Biochemist: The target is an IclR family transcriptional regulator from Streptomyces: MGADHSQKDSTPTLIGSVQRALRLVEAMHAEGEATAKRLSRVTGIPLPTVYHLLRTLSHEGYVRREHGAFRLAEDLPLAS

The starting binder is an antibody Fv: VH: QITLKESGPTLVKPTQTLTLTCTVSGFSLRSRDVHWIRQPPGKALEWLGVIYRFDRTEYNAAFMSRLTITKDNSKNQVVLTMNNMDPVDTATYYCARAKNGTDALAYWGQGTLVTVSS VL: DIQMTQSPSSLSASVGDRVTITCKASQDISNDLAWYQQKPGKAPKLLIYDASNRHTGVPDRFSGSGYGTDFTFTISSLQPEDIATYFCQQDDELPFTFGQGTKLEIK

Structure prediction before any mutation:
Amino acid sequence: MGADHSQKDSTPTLIGSVQRALRLVEAMHAEGEATAKRLSRVTGIPLPTVYHLLRTLSHEGYVRREHGAFRLAEDLPLAS
Amino acid sequence: QITLKESGPTLVKPTQTLTLTCTVSGFSLRSRDVHWIRQPPGKALEWLGVIYRFDRTEYNAAFMSRLTITKDNSKNQVVLTMNNMDPVDTATYYCARAKNGTDALAYWGQGTLVTVSS
Amino acid sequence: DIQMTQSPSSLSASVGDRVTITCKASQDISNDLAWYQQKPGKAPKLLIYDASNRHTGVPDRFSGSGYGTDFTFTISSLQPEDIATYFCQQDDELPFTFGQGTKLEIK
């Protein structure tokens, strides 16, 4: 089965935590703002993992917490 | 303006398969989950299931052996299929959407009464 | 599944009265509770979410309180148009479950 394995080097390696963070960003965009529990339910990501990812996204300036809900920061580091 | 509307047969014979369609407007199924709930006459509401924006589904265990929820994002339609209908399944069937940011069901269709009888 | 027990099952009151309906969850659901109004032949209408927050457009006479297992819904001054069935719903975990309802009538 060398052909499938020989193509393996060209197959992208996906990092699950990056994928889950992007799912959270997409969910917050669609909702406007949401609780961590709502985000967990919508994405299927376990709640403890959602909190860990939201903490990282907040540290990096992508997410803000307001009145117990989370939203994308208006001044995203990607905007000019 | 957010709207949901249920459509499908109002009379089904025992053992037949029920198919109901929820047509939505004012929001995208690519971004919002849709729930199915039913209410037997004179009884409490029963949550049946949900389809989320990425086609992930969750079903009430009491119904999951005969219940399927699917959707077509481009047609703005969510479809409930329930096999092996029985007279106890006579109810008004609703589709609903949550309020932004919470799971509280703020938007409901008008409902459609489905009667299951010989 | 979380059982929602609502009390009373029916209630008769006069215009202007304060009306109180209670809902008890079989386990701690924090504040994950909603209250709905349903008139005959109509879909439910959301009144209160997260136990105490009024949904947009809901009159101030409707309020909710509680946390954990015991929840209260209040109409501060009953109006004629408030004739309906009222019920609670937990959204703490799937499946969502509903109280059996309280039928409210005007004397």
């Amino acid at each position: 089965m060398g052909a499938d394995h020989s193509q393996k080097d060209s197959t992208p390696t996906l990092i699950g935590s990056v994928q889950r963070a992007l799912r959270l960003v997409e969910a917050m965009h669609a909702e406007g703002e949401a609780t961590a529990k709502r985000l967990s339910r919508v994405t299927g990501i376990p709640l403890p993992t959602v909190y860990h990812l939201l903490r990282t996204l907040s540290h990096e300036g992508y997410v803000r917490r307001e009145h117990g809900a989370f939203r994308l920061a208006e001044d995203l580091p990607l905007a000019s | 303006q957010i709207t949901l509307k249920e459509s499908g047969p109002t009379l089904v014979k025992p053992t037949q398969t029920l198919t109901l369609t929820c047509t939505v407007s004012g929001f995208s199924l690519r971004s919002r989950d849709v729930h199915w709930i039913r209410q037997p006459p004179g009884k409490a509401l029963e949550w049946l299931g949900v389809i989320y924006r990425f086609d992930r589904t969750e079903y009430n265990a009491a119904f999951m052996s005969r219940l399927t929820i699917t959707k077509d994002n481009s047609k703005n339609q969510v479809v409930l299929t329930m096999n092996n209908m029985d007279p106890v399944d006579t109810a008004t069937y609703y589709c609903a959407r949550a309020k932004n940011g919470t799971d509280a069901l703020a938007y409901w269709g008008q409902g459609t009464l489905v009667t299951v009888s010989s | 599944d979380i059982q929602m027990t609502q009390s009373p099952s029916s209630l008769s009151a006069s215009v202007g009265d304060r009306v109180t309906i209670t809902c008890k969850a079989s386990q701690d659901i924090s504040n994950d509770l909603a209250w709905y109004q349903q008139k005959p032949g109509k879909a439910p209408k959301l009144l209160i979410y997260d136990a105490s927050n009024r949904h947009t457009g809901v009159p101030d006479r409707f309020s909710g309180s509680g946390y954990g297992t015991d929840f209260t819904f209040t109409i501060s001054s009953l109006q004629p148009e408030d004739i309906a069935t009222y019920f609670c719903q937990q959204d703490d975990e799937l499946p969502f479950t509903f109280g059996q309802g309280t039928k409210l009538e005007i004397k």

Where do they meet?

Structural biologist: On a mostly helical surface, where the target's basic Lys37, Arg38 and Arg41 lie beside acidic Glu26 and Glu31 and nonpolar Ala27, Ala30 and Val42. HC and LC mark the binder's heavy and light chains, each numbered sequentially, and unmarked residues are the target's. All structures and binding effects here are computed, not measured.

Biochemist: Round one is HC Asp33→Glu/Thr102→Gly. The aspartate forms a salt bridge with Arg38 near the like-charged Glu31, and the threonine grazes Arg38. Is the variant a stronger or weaker binder?

Structural biologist: Stronger, as predicted here, so it becomes the working design. The glutamate has the same charged neighbours, while the glycine's backbone hydrogen-bonds to Arg38. Glycine may let the loop settle closer, though either substitution could be responsible.

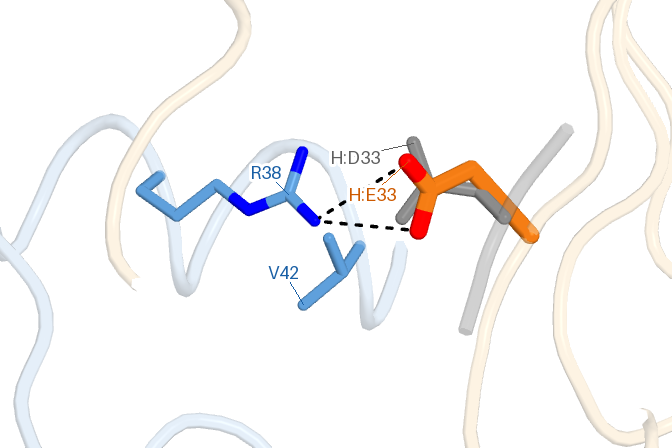
HC Asp33→Glu beside Arg38 and Val42, with the old side chain gray, the new one orange and target residues blue. Here and below, any dashes link polar atoms that lie close in one sampled model; only those that persist from model to model count as bonds in the text.

Biochemist: HC Arg32 pairs with Glu31, and the HC Gly101 backbone hydrogen-bonds to it. Is the interaction likely to be reinforced by HC Arg32→Tyr/Gly101→Val?

Structural biologist: No, it's predicted to be badly undermined. Tyrosine bonds to the Ala30 backbone, valine rests against Glu33, and HC Arg53 loses its salt bridge to Glu26. Giving up both links to Glu31 probably contributes.

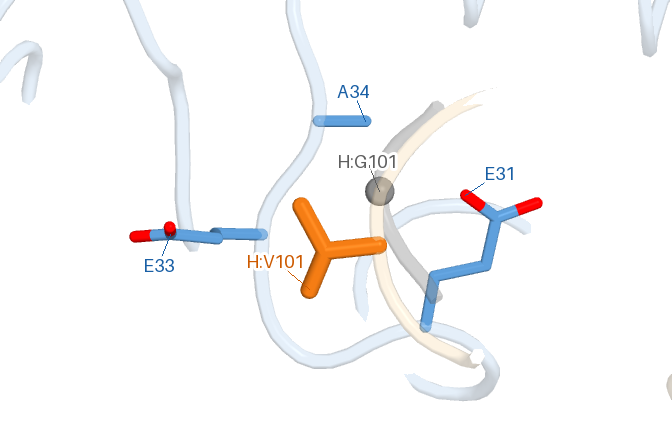
HC Gly101→Val with target Glu31, Glu33 and Ala34.

Biochemist: HC Glu33 and HC Gly102 both hold Arg38, while LC Asn31 has no stable contact. What's the verdict on HC Glu33→Asp/Gly102→Thr with LC Asn31→Asp?

Structural biologist: Unfavourable, with weaker predicted binding. The salt bridge survives, but the backbone bond to Arg38 goes. LC Asp31 finds no partner, so undoing round one is the likelier cause.

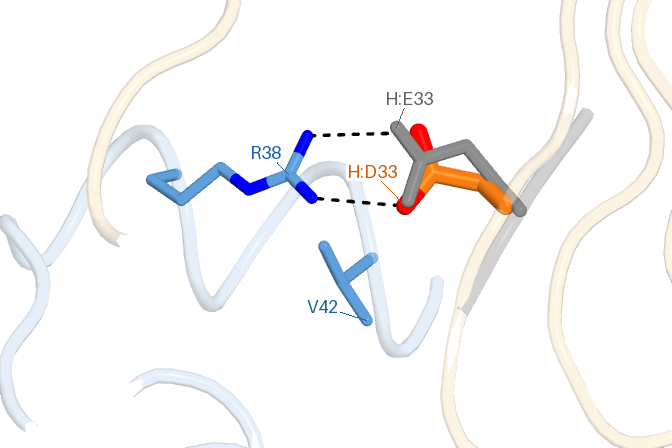
HC Glu33→Asp with target Arg38 and Val42.

Biochemist: LC Glu93 only brushes Arg41. What happens to binding with LC Glu93→Ala?

Structural biologist: It's expected to stay level, so the working design stands. Alanine brushes Arg41 too, suggesting that this peripheral charge adds little.

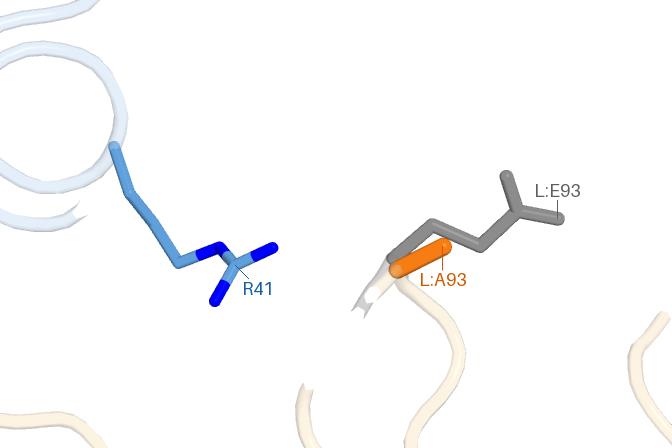
LC Glu93→Ala with target Arg41.

Biochemist: Next is HC Arg32→Tyr/Arg53→Leu with LC Asp92→Leu. The old residues form salt bridges with Glu31, Glu26 and Lys37, respectively. Stronger or weaker?

Structural biologist: Much weaker in the prediction. Tyrosine bonds to the Ala30 backbone, HC Leu53 hardly reaches Val42, and LC Leu92 retains only a backbone bond to Arg41. Lys37 picks up HC Asp103 and the LC Asp91 backbone, apparently too little to replace three salt bridges.

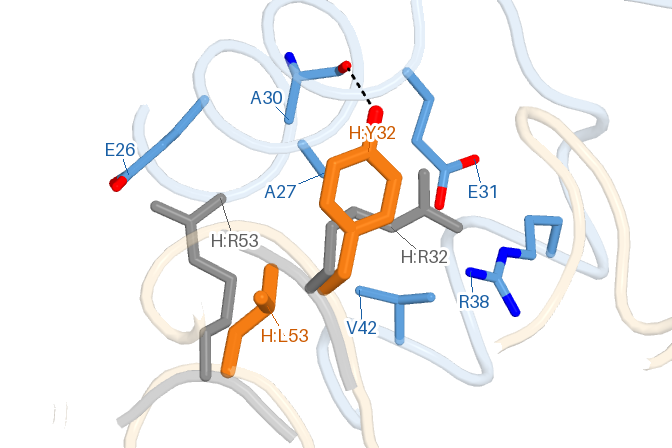
HC Arg32→Tyr/Arg53→Leu with target Glu26, Ala30, Glu31 and Val42.

Biochemist: HC Asp103 bridges Arg38 and Arg41, and LC Asp32 pairs with Lys37. Is HC Asp103→Gly with LC Asp32→Asn likely to reinforce the interaction?

Structural biologist: No, the predicted interaction is severely undermined. The binder can't be placed reliably, so its new contacts are unknown. Removing two acids facing the basic cluster is a plausible cause.

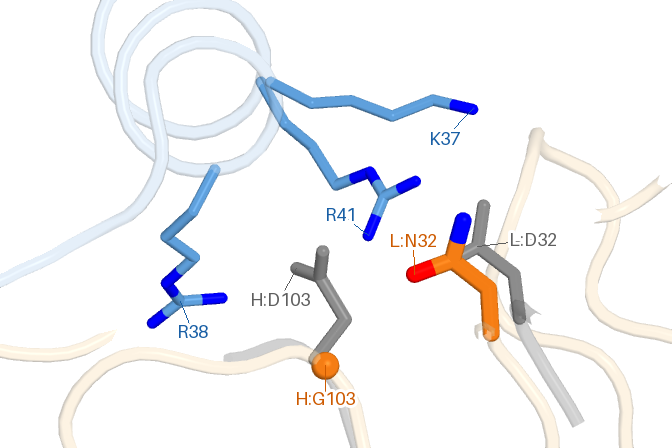
HC Asp103→Gly and LC Asp32→Asn with target Lys37, Arg38 and Arg41.

Biochemist: What's the verdict on HC Gly101→Val with LC Asp32→Glu, where the glycine bonds to Glu31 and the aspartate to Lys37?

Structural biologist: Unfavourable, with weaker modelled binding. Glutamate preserves the Lys37 bridge, and valine again meets Glu33. HC Arg32 loses its bridge to Glu31 and HC Gly102 its bond to Arg38, which suggests that the branched valine displaces the loop, although it isn't tested alone.

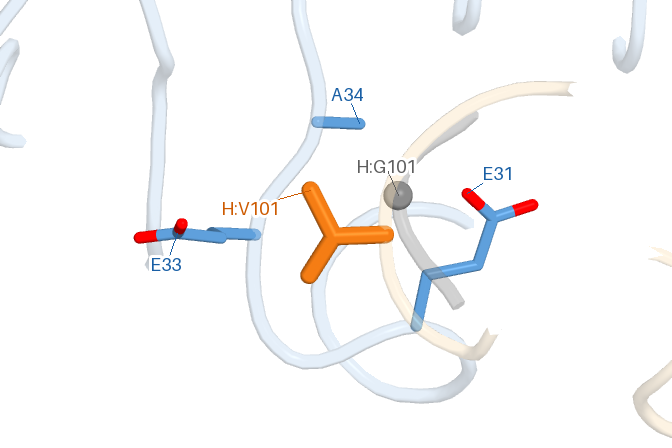
HC Gly101→Val beside target Glu31, Glu33 and Ala34.

Biochemist: What happens with HC Gly101→Lys/Asp103→Tyr, replacing that same glycine at Glu31 and the acid that holds Arg38 and Arg41?

Structural biologist: Predicted binding deteriorates sharply, and no dependable arrangement emerges. Removing an acid and adding a positive charge probably suits this basic patch poorly.

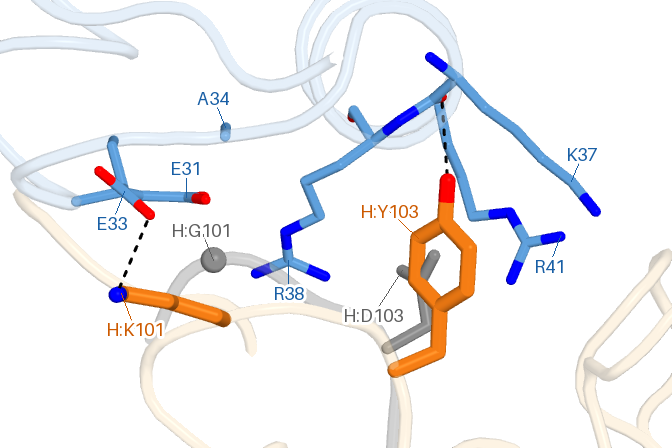
HC Gly101→Lys/Asp103→Tyr with target Glu31, Lys37, Arg38 and Arg41.

Biochemist: HC Arg53 lies against Glu26 and forms a salt bridge with it. Is the HC Arg53→Met variant stronger or weaker than the working design?

Structural biologist: Predicted to be stronger, and it's carried forward. Methionine nestles against Glu26, Ala27 and Val42, while HC Arg32 adds contacts with Ala30 and Glu31, and HC Phe54 with Glu26. A flexible nonpolar chain seems to gain more here than the salt bridge supplies.

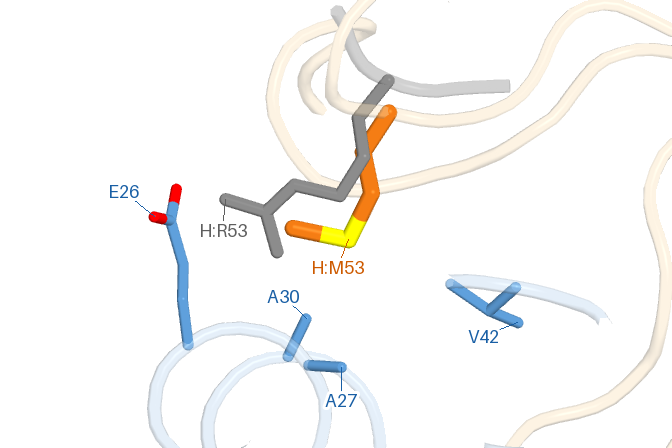
HC Arg53→Met with target Glu26, Ala27, Ala30 and Val42.

Biochemist: HC Arg56 hydrogen-bonds to the backbones of Arg41 and Val42 and touches Thr43 and Gly44. Is HC Arg56→Thr likely to reinforce the interaction?

Structural biologist: No, the prediction leaves it about as is, and arginine stays. Threonine makes no lasting contact, but HC Arg30 gains a bridge to Glu26. That may compensate, or the arginine's contacts may be worth little.

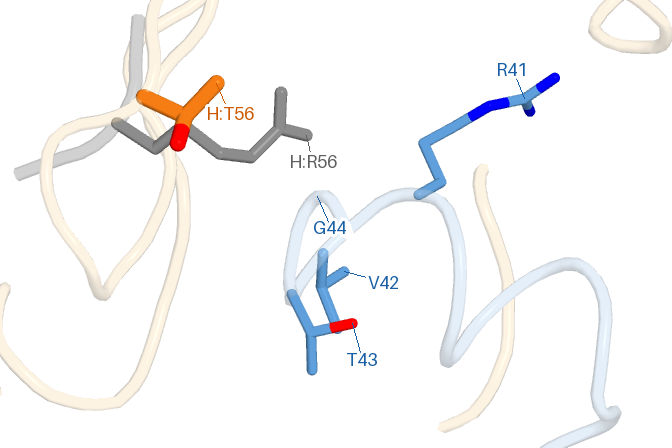
HC Arg56→Thr with target Arg41, Val42, Thr43 and Gly44.

Biochemist: HC Arg32 engages Ala30 and Glu31, HC Tyr52 lies against Arg41 and Val42, and HC Ala98 grazes Arg38. What's the verdict on HC Arg32→Lys/Tyr52→Phe/Ala98→Ser?

Structural biologist: Favourable: computed binding improves, and all three enter the working design. Lysine keeps the Glu31 bridge, phenylalanine keeps the ring contacts, and serine still grazes Arg38. HC Met53 now reaches Ala30, so the fit may be snugger, but no single substitution can take the credit.

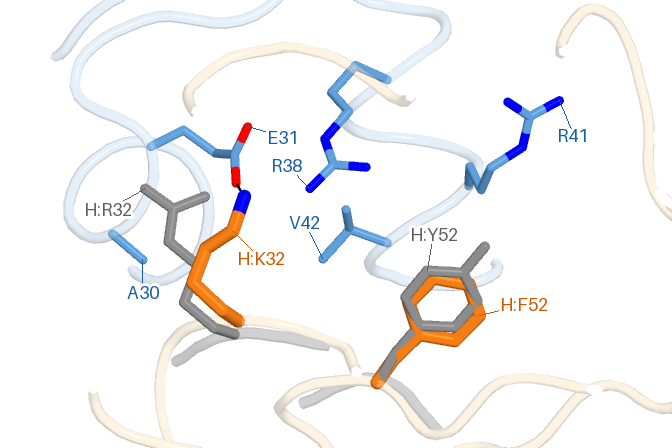
HC Arg32→Lys/Tyr52→Phe with target Ala30, Glu31, Arg38, Arg41 and Val42.

Biochemist: HC Glu33 and HC Gly102 hold Arg38, while HC Asn100 has no regular partner. What happens with HC Glu33→Tyr/Asn100→Tyr/Gly102→Glu?

Structural biologist: Binding is expected to deteriorate greatly. HC Tyr33 touches Val42, HC Tyr100 bonds to the Glu31 backbone, and HC Glu102 keeps the backbone bond to Arg38. The likely cost is two lost salt bridges, from HC Glu33 to Arg38 and HC Lys32 to Glu31.

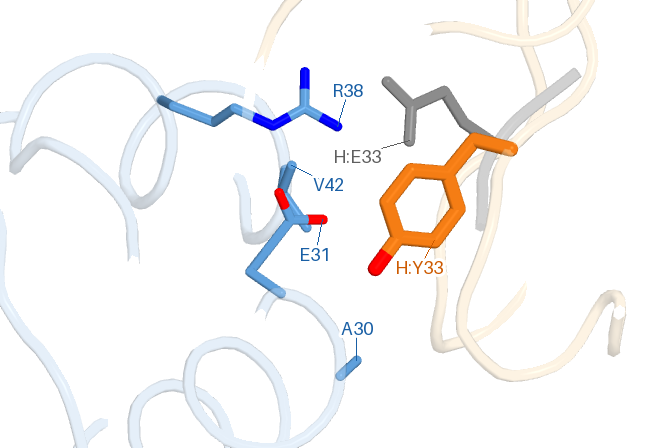
HC Glu33→Tyr with target Ala30, Glu31, Arg38 and Val42.

Biochemist: HC Ser98 skims Arg38, and the HC Gly102 backbone bonds to it. Is HC Ser98→Tyr/Gly102→Ala stronger or weaker?

Structural biologist: Weaker, by the prediction. Tyrosine hydrogen-bonds to Glu31 and Arg38, but alanine loses hold of the target and HC Lys32 loses its salt bridge. The large ring may make its contacts at its neighbours' expense, or the loop may miss glycine's flexibility.

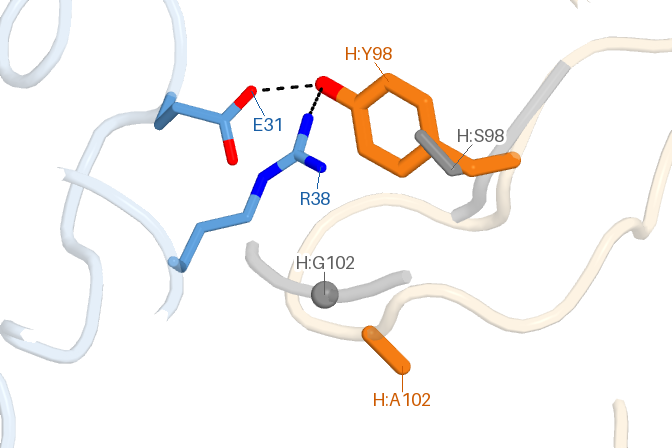
HC Ser98→Tyr/Gly102→Ala with target Glu31 and Arg38.

Biochemist: HC Phe54 rests on Arg23, Glu26 and Thr43. Is the interaction likely to be reinforced by HC Phe54→Asn?

Structural biologist: No, it's modelled as undermined. Asparagine bonds to the Thr43 backbone, but the ring's packing disappears and HC Met53 loses Glu26 and Ala30. Despite added contacts to Arg38 elsewhere, a small amide seems a poor replacement for that broad surface.

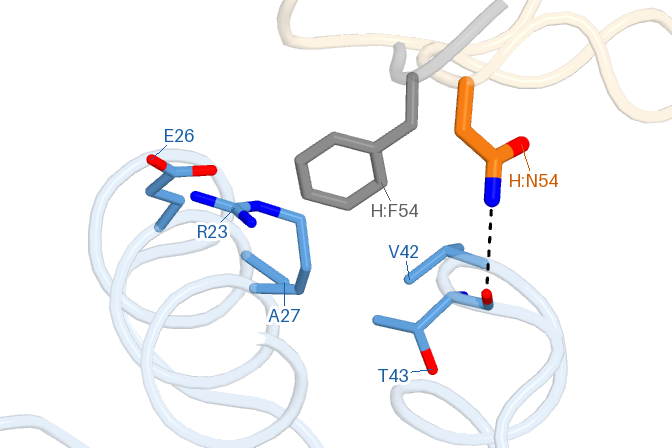
HC Phe54→Asn with target Arg23, Glu26 and Thr43.

Biochemist: HC Asn100 has no consistent contact. What's the verdict on HC Asn100→Thr?

Structural biologist: Neutral. Predicted binding is essentially unchanged, and asparagine stays. Threonine only skims Glu31, probably too lightly to matter.

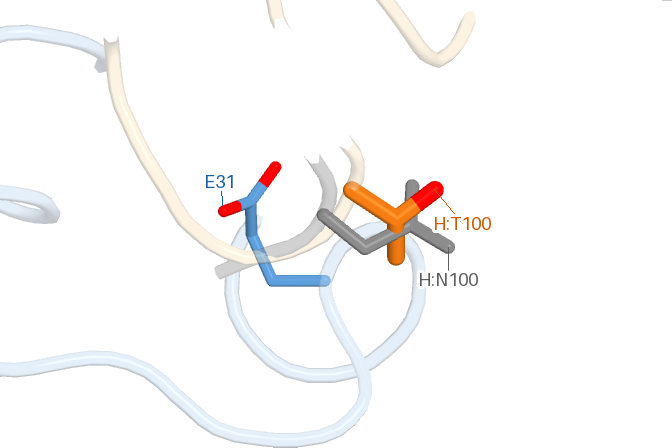
HC Asn100→Thr with target Glu31.

Biochemist: HC Gly102 bonds to Arg38, HC Asp103 bridges Arg38 and Arg41, and LC Asp92 pairs with Lys37. What happens with HC Gly102→Asp/Asp103→Glu and LC Asp92→Asn?

Structural biologist: Computed binding deteriorates. HC Glu103 keeps both bridges, and LC Asn92 keeps its backbone bonds to Lys37 and Arg41. However, the asparagine can't form the salt bridge and HC Asp102 lacks the bond to Arg38, and either loss could explain the decline.

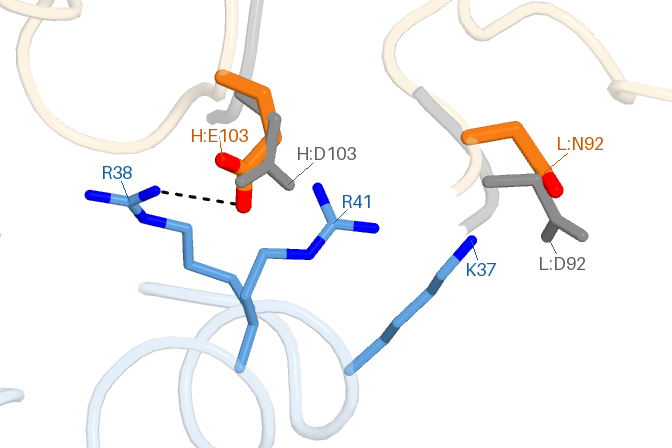
HC Asp103→Glu and LC Asp92→Asn with target Lys37, Arg38 and Arg41.

Biochemist: HC Glu33→Tyr/Asp103→Gln replaces both acids paired with Arg38, the second also paired with Arg41. Stronger or weaker?

Structural biologist: Predicted to be far weaker. Tyrosine meets Val42, while glutamine touches both arginines and hydrogen-bonds to Arg38. HC Lys32 also loses its bridge to Glu31. Neutral contacts apparently can't stand in for this charge network.

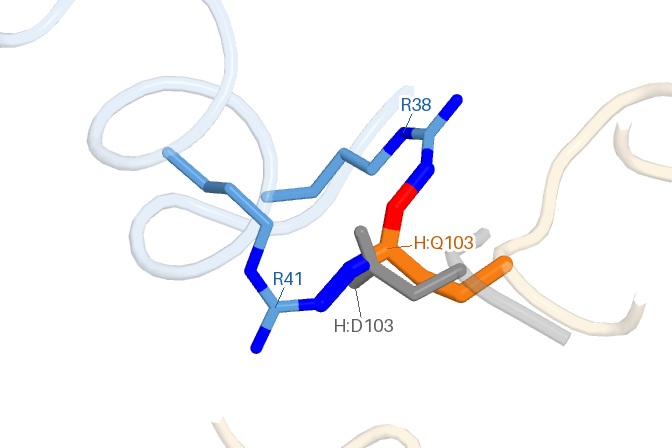
HC Asp103→Gln with target Arg38 and Arg41.

Biochemist: HC Phe52 covers Arg41 and Val42, HC Asp103 holds the two arginines, and LC Glu93 brushes Arg41. Is HC Phe52→Ala/Asp103→Thr with LC Glu93→Ile likely to reinforce the interaction?

Structural biologist: No, it's predicted to be greatly undermined, with no trustworthy placement to read contacts from. Since LC Glu93 tolerates alanine, I suspect the loss of the ring, the central acid or both.

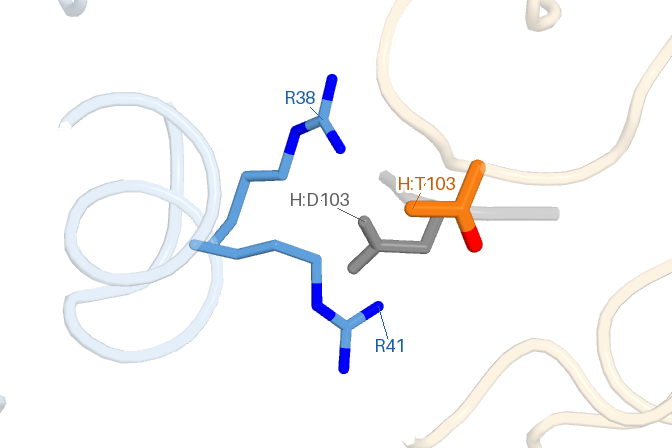
HC Asp103→Thr with target Arg38 and Arg41.

Biochemist: Which design comes out best overall?

Structural biologist: The one carrying HC Arg32→Lys/Asp33→Glu/Tyr52→Phe/Arg53→Met/Ala98→Ser/Thr102→Gly, with LC unchanged. It has a confidently modelled interface and far better predicted binding than the start: VH: QITLKESGPTLVKPTQTLTLTCTVSGFSLRSKEVHWIRQPPGKALEWLGVIFMFDRTEYNAAFMSRLTITKDNSKNQVVLTMNNMDPVDTATYYCARSKNGGDALAYWGQGTLVTVSS VL: DIQMTQSPSSLSASVGDRVTITCKASQDISNDLAWYQQKPGKAPKLLIYDASNRHTGVPDRFSGSGYGTDFTFTISSLQPEDIATYFCQQDDELPFTFGQGTKLEIK

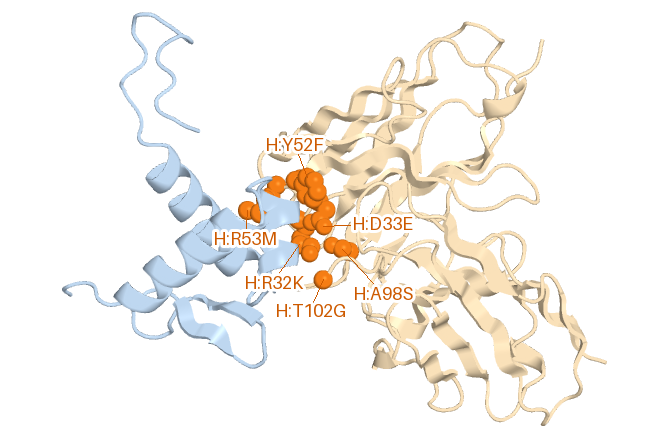
The final complex, with the target pale blue, the binder pale orange and side chains that differ from the start as orange spheres.

Biochemist: So what does this target want from a binder?

Structural biologist: The predictions favour acids facing its basic cluster: HC Asp103 at Arg38 and Arg41, HC Glu33 at Arg38, and LC Asp32 and LC Asp92 at Lys37. A positive residue, HC Lys32, answers Glu31, and the backbones of HC Gly102, LC Asp91 and LC Asp92 add hydrogen bonds. Alongside, they favour nonpolar packing, with HC Phe52 over Arg41 and Val42, HC Met53 against Ala27, Ala30 and Val42, and HC Phe54 across Arg23, Glu26 and Thr43.

They argue against a small polar residue in place of HC Phe54, and against neutralizing HC Asp103, putting tyrosine at HC positions 32 or 33, or enlarging HC Gly101 or HC Gly102, although only the first warning rests on a lone substitution. LC Glu93, HC Arg56 and HC Asn100 each tolerate a small neutral replacement, with no predicted gain.